Biochemist: An arginine sits in a loop at the centre of our site on molybdopterin converting factor subunit 1, from Pseudomonadota. The binder is an antibody Fv.

The target: MARILYFSTLVDKVGCSSEEVALPESVTDVRALLAWLRARGGNWENALREDAVRVTVNRQFAEAGTAVNDKMEIAIVPARPG

The starting design: VH: EVQLVESGGGLIQPGGSLRLSCAASGFTFSSYDMSWVRQAPGKGLEWVSVITTFGYTNYADSVKGRFTISRDNSKNTLYLQMSSLRAEDTAVYYCARDEYFYFDYWGQGTMVTVSS VL: DIQMTQSPFTLSASVGDRVTITCRASQSDSGFFNWYQQKPGKAPKLLIYAADTLYSGVPSRFSGSESGTDFTLTISSLQPEDFATYYCQQHYNGTHTFGQGTKVEIK

Predicted structure:
């Protein structure tokens, strides 16, 4: 199970501050993770656009192609305005 | 109630080694990331190291290669193995519960003095 | 490397005064600044997280704000128990960095 943390205004938008998930085999990087989460629909779709957020993998900033798996702590934060 | 109790501090010669322990109680230890933060006498706070629930570790540049953070979830205990100690490592060492961006609970610290 | 510069280094004030402490970051993620209070011989205590959110149990006379890379802790009416050293702190890209501290002395 991967642990996903949501911070700041994202908590209100998605209705939780954390979750543990079993990642599907198709979710192998940050881009795929965000797409998989957006597929939930509703507020998830707009809140987790690639340009609206930054993602960390094991506490370090990650790129869209950074690998993810079920043994990682993943944090999603709003994109910094400045 | 959350409690963090550090131990293992003391006087050590430069180049020596020392292991600090932090006993945790009052929360599910295995579910929380943990950090060490130090404070030299009369100086400010300096983050030292973090260990996550999945075992990812990171270190301040000042201690990289000399300090190793670890945890034993079966004993609710956080460790800091310090080696190649220098005078500038002299500090009170705090164990802190790490909520990713901030530290919500701190122990009372254990003093490490590195002196000839 | 992130640098966190607090000002003033030392501040003297009377009970009832409004006290303002500023922290400037060389780089910042908005919403991730935190403030701690530390009394002599004690561990730090969290006051404010996410720039402006009061931690549970902290008196409402404490508040925080953010403008660009400048972060401010305000004590609206200083009390005798507020004599302490205050630290700002930020997590950025896997590391935590603290400011140098501001010692608040009661006149």
């Amino acid at each position: 199970m991967a642990r996903i943390l949501y911070f700041s205004t994202l908590v209100d938008k998605v209705g939780c501050s954390s979750e543990e998930v079993a990642l599907p085999e198709s979710v192998t990087d940050v881009r795929a993770l965000l797409a998989w989460l957006r597929a939930r629909g509703g507020n998830w779709e707009n809140a987790l656009r690639e340009d609206a957020v930054r993602v960390t993998v094991n506490r370090q900033f990650a790129e869209a192609g950074t690998a993810v798996n079920d043994k990682m702590e993943i944090a999603i934060v709003p994109a910094r305005p400045g | 109630e959350v409690q963090l109790v550090e131990s293992g501090g003391g006087l050590i010669q430069p180049g020596g080694s020392l292991r600090l322990s932090c006993a945790a109680s009052g929360f599910t230890f295995s579910s929380y990331d943990m950090s060490w933060v130090r404070q030299a006498p009369g100086k400010g706070l300096e983050w030292v190291s973090v260990i996550t629930t999945f075992g990812y570790t990171n270190y301040a540049d000042s201690v990289k290669g000399r300090f190793t953070i670890s945890r034993d979830n079966s004993k609710n205990t956080l460790y800091l193995q310090m080696s190649s100690l220098r005078a500038e490592d002299t500090a009170v060492y705090y164990c802190a519960r790490d909520e990713y961006f901030y530290f919500d609970y701190w122990g009372q610290g254990t003093m490490v003095t590195v002196s000839s | 490397d992130i640098q966190m510069t607090q000002s003033p280094f030392t501040l003297s004030a009377s009970v009832g005064d409004r006290v303002t402490i500023t922290c400037r970051a060389s780089q910042s993620d908005s919403g991730f600044f935190n403030w701690y209070q530390q009394k002599p011989g004690k561990a730090p205590k969290l006051l404010i997280y996410a720039a402006d959110t009061l931690y549970s149990g902290v008196p409402s006379r404490f508040s925080g704000s953010e403008s660009g890379t400048d972060f401010t802790l305000t004590i609206s009416s200083l009390q005798p128990e507020d004599f302490a050293t205050y630290y700002c702190q930020q997590h950025y890209n896997g590391t935590h960095t603290f400011g140098q501290g501001t010692k608040v002395e009661i006149k």

How do they meet?

Structural biologist: Every structure and outcome here is a prediction, untested by experiment. Numbering is sequential along each chain, and residues without VH or VL are the target's. That arginine, Arg59, forms salt bridges with VH Asp33 and Asp98, while binder aromatics rest against Phe7 and Phe61.

Biochemist: True or false: a candidate with VH Phe54Leu, Asp98Glu and Tyr100Gly would outperform the starting design.

Structural biologist: False, it is predicted to underperform badly. Originally, VH Phe54 lies against Arg3 and Lys71 to Glu73, VH Asp98 pairs with Arg59, and VH Tyr100 contacts Phe7, Arg59 and Ala75 while hydrogen-bonding to Thr56. No reliable pose emerges. Losing the tyrosine ring may hurt, but the substitutions aren't separated.

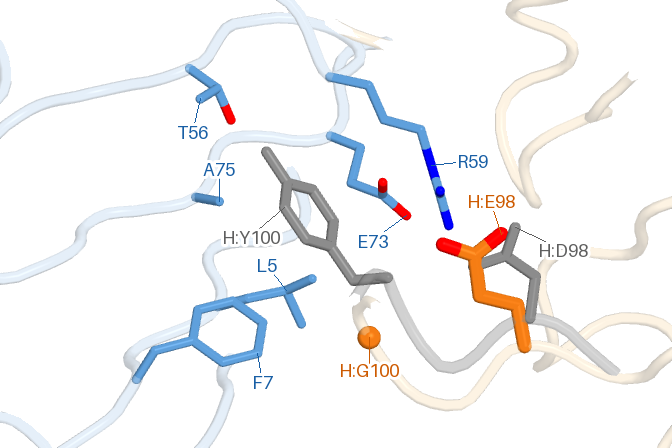
VH Tyr100Gly and Asp98Glu overlaid on the earlier pose near Phe7, Thr56 and Arg59, with old side chains gray, new ones orange and target residues blue. Each close-up shows one of several predicted models, with close polar atoms joined by dashes; some don't hold up in repeat predictions, and the text doesn't count them.

Biochemist: Is the candidate with VH Thr52Ser and VL Asp29Glu a stronger binder?

Structural biologist: No, it is predicted to be weaker, and its placement is uncertain. VH Thr52 only grazes Arg59 and Glu73, whereas VL Asp29 forms a salt bridge with Arg54. Glutamate keeps the charge, so its extra length, or threonine's lost methyl, may matter.

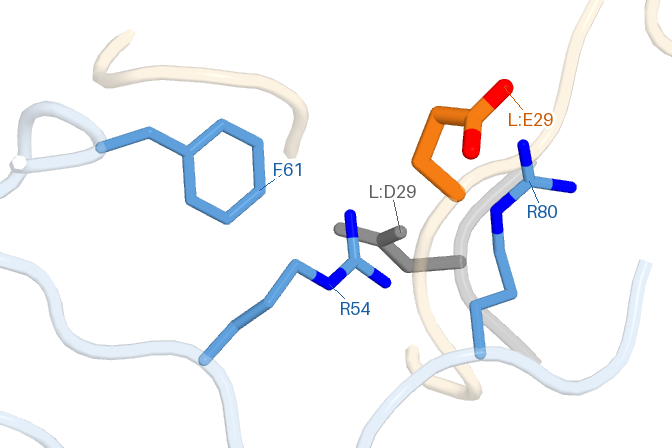
VL Asp29Glu overlaid on the earlier pose near Arg54 and Phe61.

Biochemist: Do VH Asp33Ile, Thr53Ile and Asn58Asp favour binding or disfavour it?

Structural biologist: They strongly disfavour it in the prediction, leaving no dependable pose. Isoleucine cannot reproduce the salt bridge from VH Asp33 to Arg59. That seems the likeliest cost, since VH Thr53 and VH Asn58 merely brush Arg3 and Gln60, respectively.

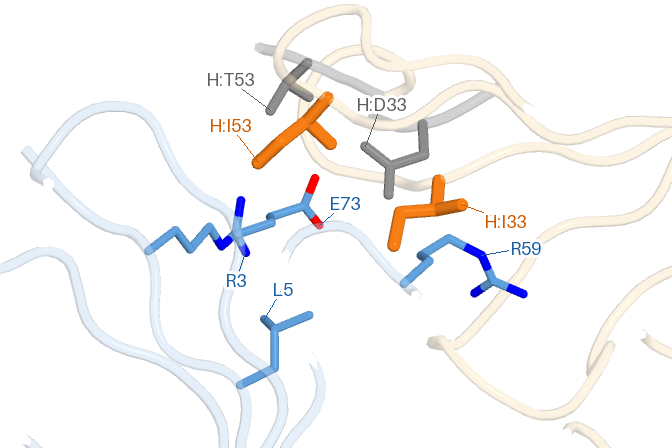
VH Asp33Ile and Thr53Ile with Arg3, Arg59 and Glu73.

Biochemist: Would VH Tyr56Phe with Tyr100Arg outperform the starting design?

Structural biologist: No, predicted binding is far worse. VH Tyr56 leans on the target's Asn58 and hydrogen-bonds to Gln60, and phenylalanine lacks its hydroxyl. The arginine meanwhile replaces a ring beside Phe7. Without a trustworthy pose, I can't apportion the loss.

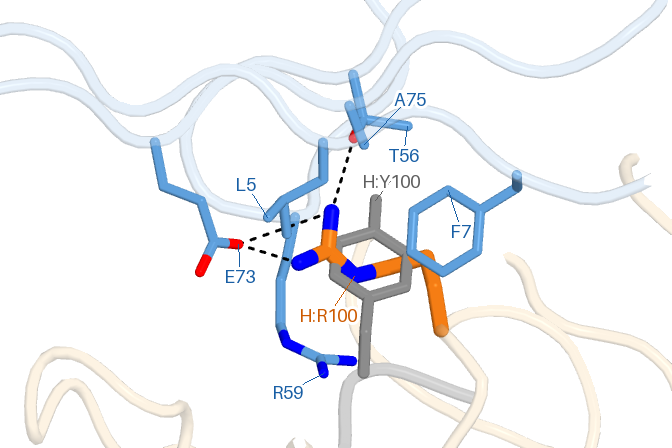
VH Tyr100Arg with Phe7, Thr56 and Arg59.

Biochemist: Do VH Glu99Trp and Phe101Val make a stronger binder?

Structural biologist: No, a much weaker one is predicted, with no settled pose. VH Glu99 hardly reaches Phe7, while VH Phe101 covers Phe7 and Val77. Valine probably covers less of that hydrophobic patch, and tryptophan may crowd the loop.

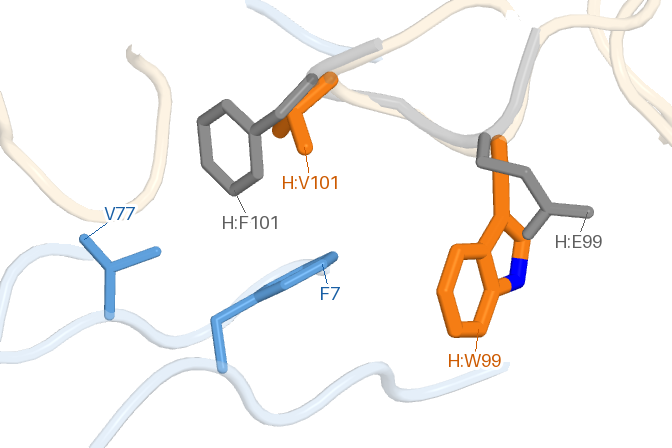
VH Glu99Trp and Phe101Val overlaid on the earlier pose near Phe7 and Val77.

Biochemist: Does VH Thr52Leu with Phe101Tyr favour binding or disfavour it?

Structural biologist: It favours predicted binding, and both substitutions carry forward. In CDR-H2, VH Leu52 packs against Asn58 and Arg59, where threonine offers little contact, so it plausibly fills a gap. VH Tyr101 keeps Phe7 but loses Val77. Elsewhere, VH Asp33 gains a salt bridge to Arg3, and VH Val50 loses its packing against Arg59. Neither substitution can take sole credit.

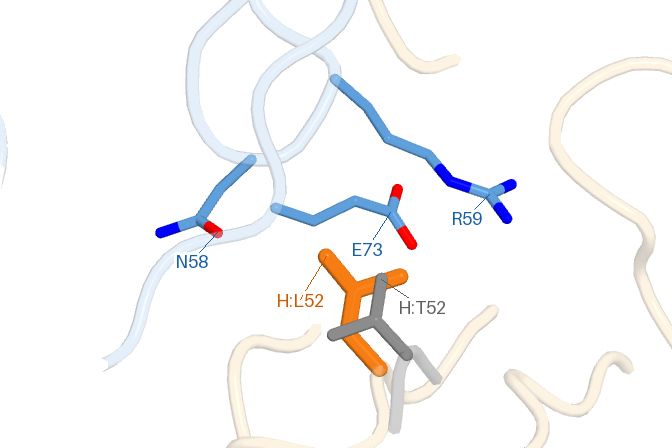
VH Thr52Leu with Asn58, Arg59 and Glu73.

Biochemist: True or false: VH Tyr100Arg with VL Tyr92Lys would beat the best design so far.

Structural biologist: False, it is expected to fall far short, and its pose is unresolved. VH Tyr100 now touches Leu5 and Glu73 as well as its earlier partners, and VL Tyr92 lies against Phe61. Both rings become flexible cations, so either change could cost packing.

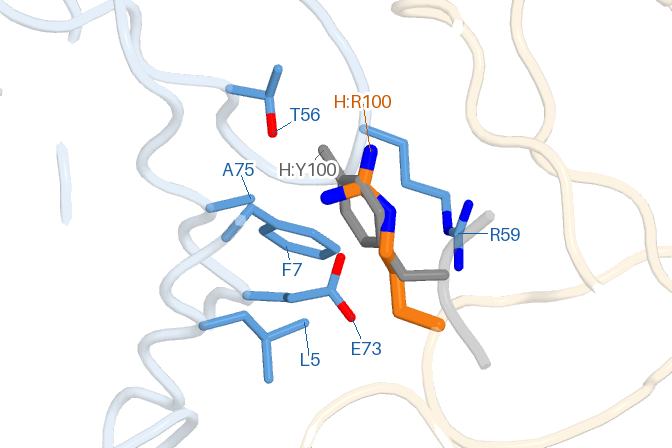
VH Tyr100Arg with Leu5, Phe7, Arg59 and Glu73.

Biochemist: Is the VH Leu52Ser and Tyr56Asn candidate a stronger binder?

Structural biologist: No, it is modelled as far weaker, with no convincing placement. Both original side chains rest on Asn58, and small polar replacements probably leave that target loop poorly covered.

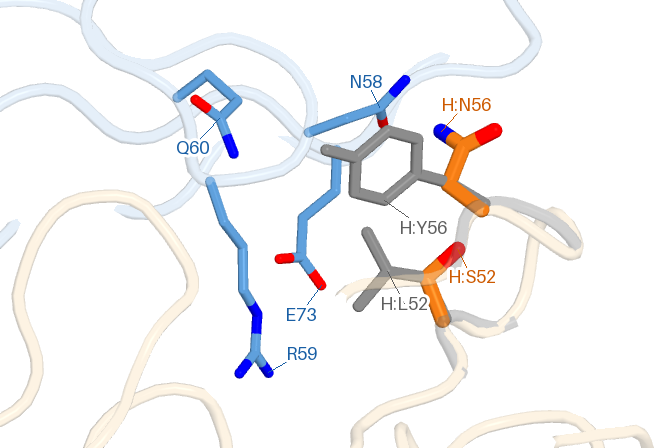
VH Leu52Ser and Tyr56Asn overlaid on the earlier pose near Asn58, Arg59 and Gln60.

Biochemist: Do VH Phe54Ile and Tyr56Arg favour binding or disfavour it?

Structural biologist: They heavily disfavour computed binding. CDR-H2 gives up one ring against Lys71 and Met72 and another against Asn58. The new contacts are uncertain, though added positive charge may suit this partly basic surface poorly.

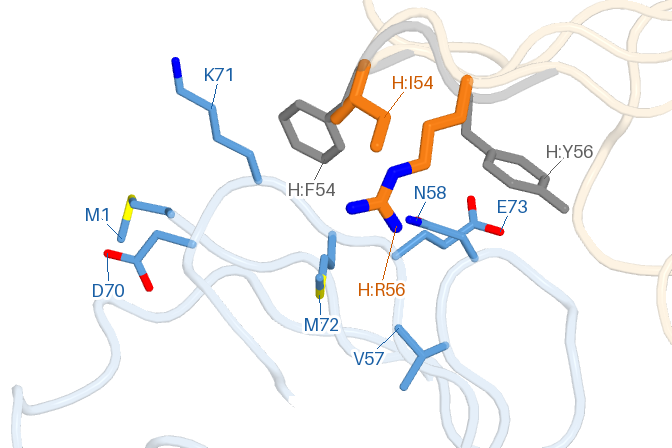
VH Phe54Ile and Tyr56Arg overlaid on the earlier pose near Asn58, Lys71 and Met72.

Biochemist: Would VH Tyr56Asn with VL Tyr92Leu outperform the best design so far?

Structural biologist: No, it is predicted to underperform. VH Asn56 still touches Asn58, and VL Leu92 still meets Phe61, but the hydrogen bond to Gln60 disappears. Asparagine is presumably too short to reach, and leucine may replace the ring imperfectly.

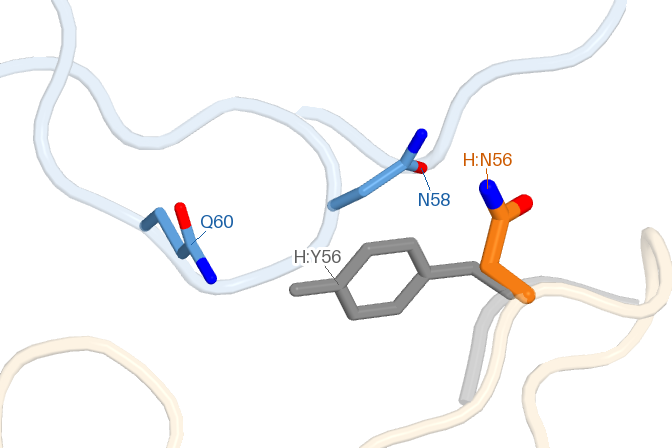
VH Tyr56Asn with Asn58 and Gln60.

Biochemist: Do VH Leu52Met, Asp98Asn and Tyr100Gly give a stronger binder?

Structural biologist: No, predicted binding is much weaker, without a credible pose. All three original residues contact Arg59. Neutral asparagine cannot form the salt bridge and glycine has no side chain to pack, which probably leaves the arginine poorly held.

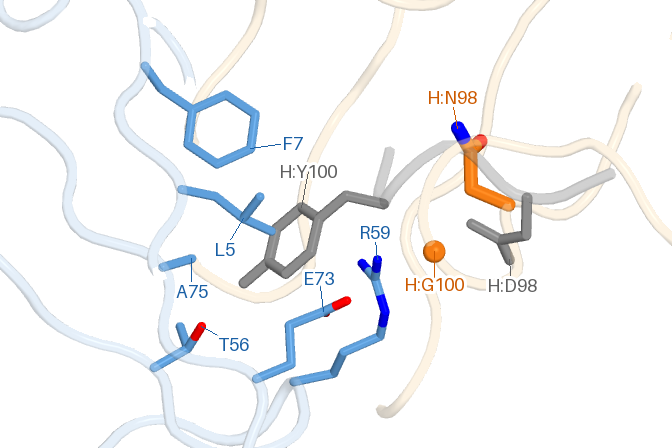
VH Tyr100Gly and Asp98Asn with Phe7, Thr56 and Arg59.

Biochemist: Does VH Tyr100Arg alone favour binding or disfavour it?

Structural biologist: It favours it in the model, and is kept. This CDR-H3 position stays against Phe7 but trades its other contacts for packing against Ser17 and hydrogen bonds to the backbone of Tyr6 and Ser17, a job suited to a long hydrogen-bond donor. VH Tyr101 takes over some vacated partners, meeting Arg59 and Ala75 and hydrogen-bonding to Glu73.

The earlier candidate with VL Tyr92Lys differs only by that lysine, which therefore accounts for its poor showing. The one with VH Tyr56Phe also lacks VH Leu52 and Tyr101, so it remains ambiguous.

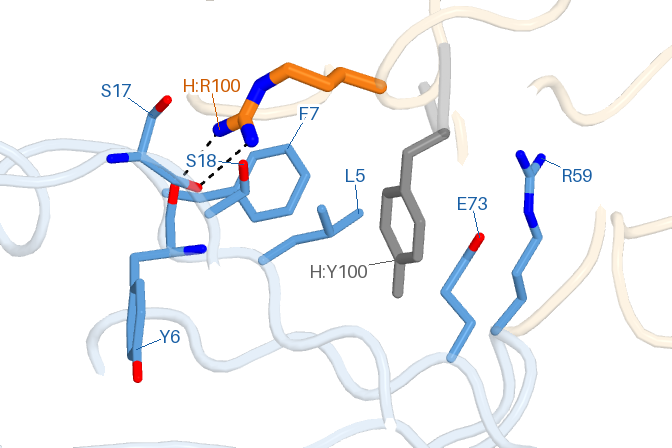
VH Tyr100Arg with Tyr6, Phe7 and Ser17.

Biochemist: True or false: VH Phe54Gly, VH Glu99Ser and VL Phe33Leu would improve on the best design so far.

Structural biologist: True, predicted binding improves, and all three carry forward. VH Phe54 contacts Arg3, Lys71 and Met72, whereas glycine just skims Lys71. The other two positions make no lasting target contact before or after. VH Arg100 also loses its packing against Ser17, and VH Tyr101 its Glu73 hydrogen bond and Ala75 contact. These contacts don't explain the gain.

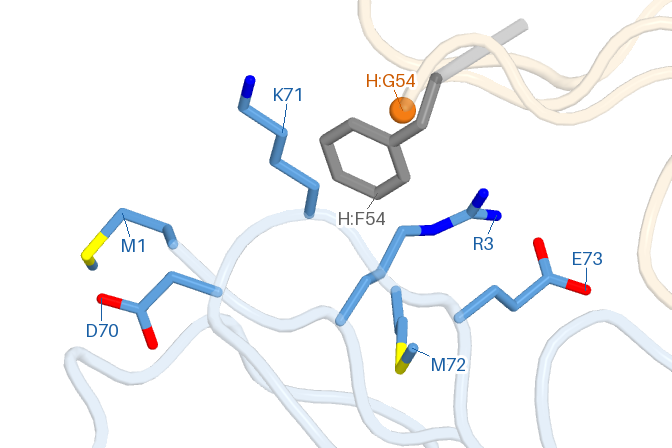
VH Phe54Gly with Arg3, Lys71 and Met72.

Biochemist: Is the candidate with VH Asp33Tyr, VL Ser28Lys and VL Ser30Ala a stronger binder?

Structural biologist: No, it is expected to be far weaker and cannot be placed reliably. Neither serine touches the target steadily, while VH Asp33 bridges Arg3 and Arg59, so losing that charge is the main suspect.

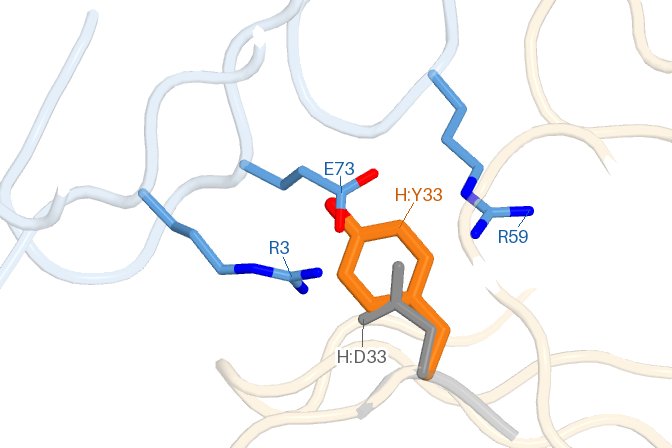
VH Asp33Tyr overlaid on the earlier pose near Arg3, Arg59 and Glu73.

Biochemist: Do VH Leu52Arg and VL Phe32Arg favour binding or disfavour it?

Structural biologist: They sharply disfavour modelled binding, and no clear pose remains. VH Leu52 nestles against Asn58, Arg59 and Glu73, and VL Phe32 against Phe7. One new arginine may repel Arg59, while the other removes an aromatic pairing.

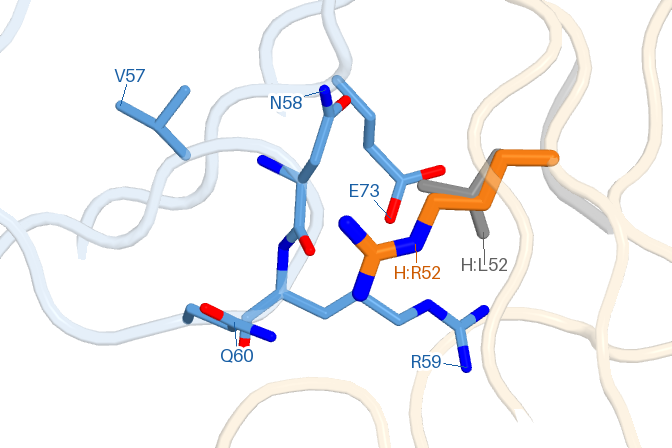
VH Leu52Arg overlaid on the earlier pose near Asn58, Arg59 and Glu73.

Biochemist: Would VH Asp33Tyr, Thr53Gln and Tyr56His outperform the best design so far?

Structural biologist: No, the prediction is far worse, with an uncertain pose. VH Thr53 scarcely touches Arg3, so I suspect the other substitutions. Tyrosine cannot keep the salt bridges of VH Asp33, and histidine may not reach Gln60.

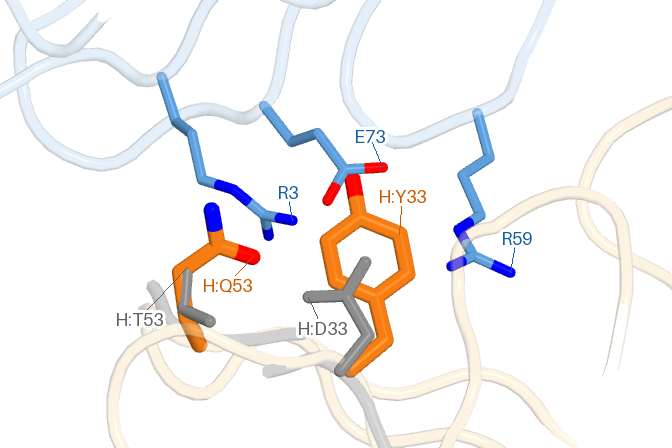
VH Asp33Tyr and Thr53Gln overlaid on the earlier pose near Arg3 and Arg59.

Biochemist: Do VH Val50Gln, VH Tyr56His and VL Asp29Lys make a stronger binder?

Structural biologist: No, computed binding is much weaker, and the new contacts are unclear. VH Val50 only grazes Arg59. Lysine reverses the charge facing Arg54, plausibly turning attraction into repulsion, and histidine may loosen the hold on Asn58 and Gln60.

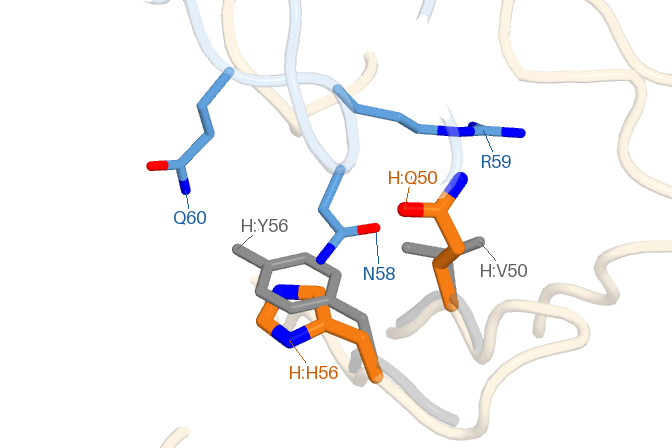
VH Tyr56His and Val50Gln overlaid on the earlier pose near Asn58, Arg59 and Gln60.

Biochemist: Which design is best overall?

Structural biologist: The one with VH Thr52Leu, Phe54Gly, Glu99Ser, Tyr100Arg and Phe101Tyr, plus VL Phe33Leu. It is predicted to bind far better than the start, with a confidently modelled interface.

Its sequence: VH: EVQLVESGGGLIQPGGSLRLSCAASGFTFSSYDMSWVRQAPGKGLEWVSVILTGGYTNYADSVKGRFTISRDNSKNTLYLQMSSLRAEDTAVYYCARDSRYYFDYWGQGTMVTVSS VL: DIQMTQSPFTLSASVGDRVTITCRASQSDSGFLNWYQQKPGKAPKLLIYAADTLYSGVPSRFSGSESGTDFTLTISSLQPEDFATYYCQQHYNGTHTFGQGTKVEIK

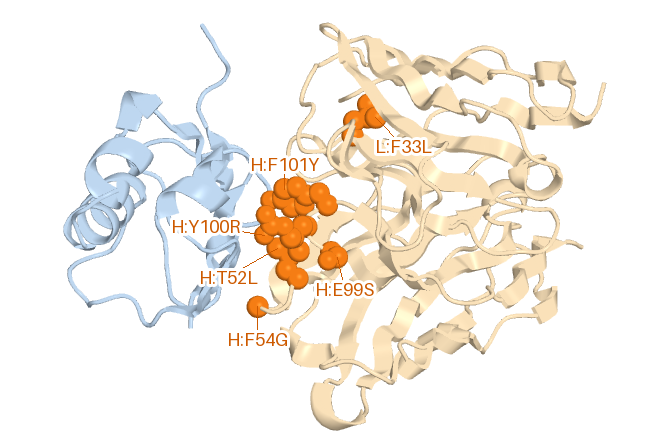
The final complex, with the target pale blue, the binder pale orange and side chains that differ from the start as orange spheres.

Biochemist: So what does this target want from a binder?

Structural biologist: The predictions favour surrounding Arg59: acids at VH 33 and 98, packing from VH Leu52, VH Tyr101 and VL His91, and hydrogen bonds from VL His96 and the VL Gly94 backbone. They favour aromatics at VH 101 and VL 32 against Phe7, and at VL 92 against Phe61, with tyrosine at VH 56 reaching Gln60 and aspartate at VL 29 facing Arg54. With VH Leu52 and Tyr101 present, they prefer arginine at VH 100, bonding to the target's backbone.

Avoid lysine at VL 92. Removing those acids, shrinking VH 52 or 56, or putting positive charge at VH 52, VH 56, VL 29 or VL 32 also looks unfavourable, though that evidence comes from combined substitutions.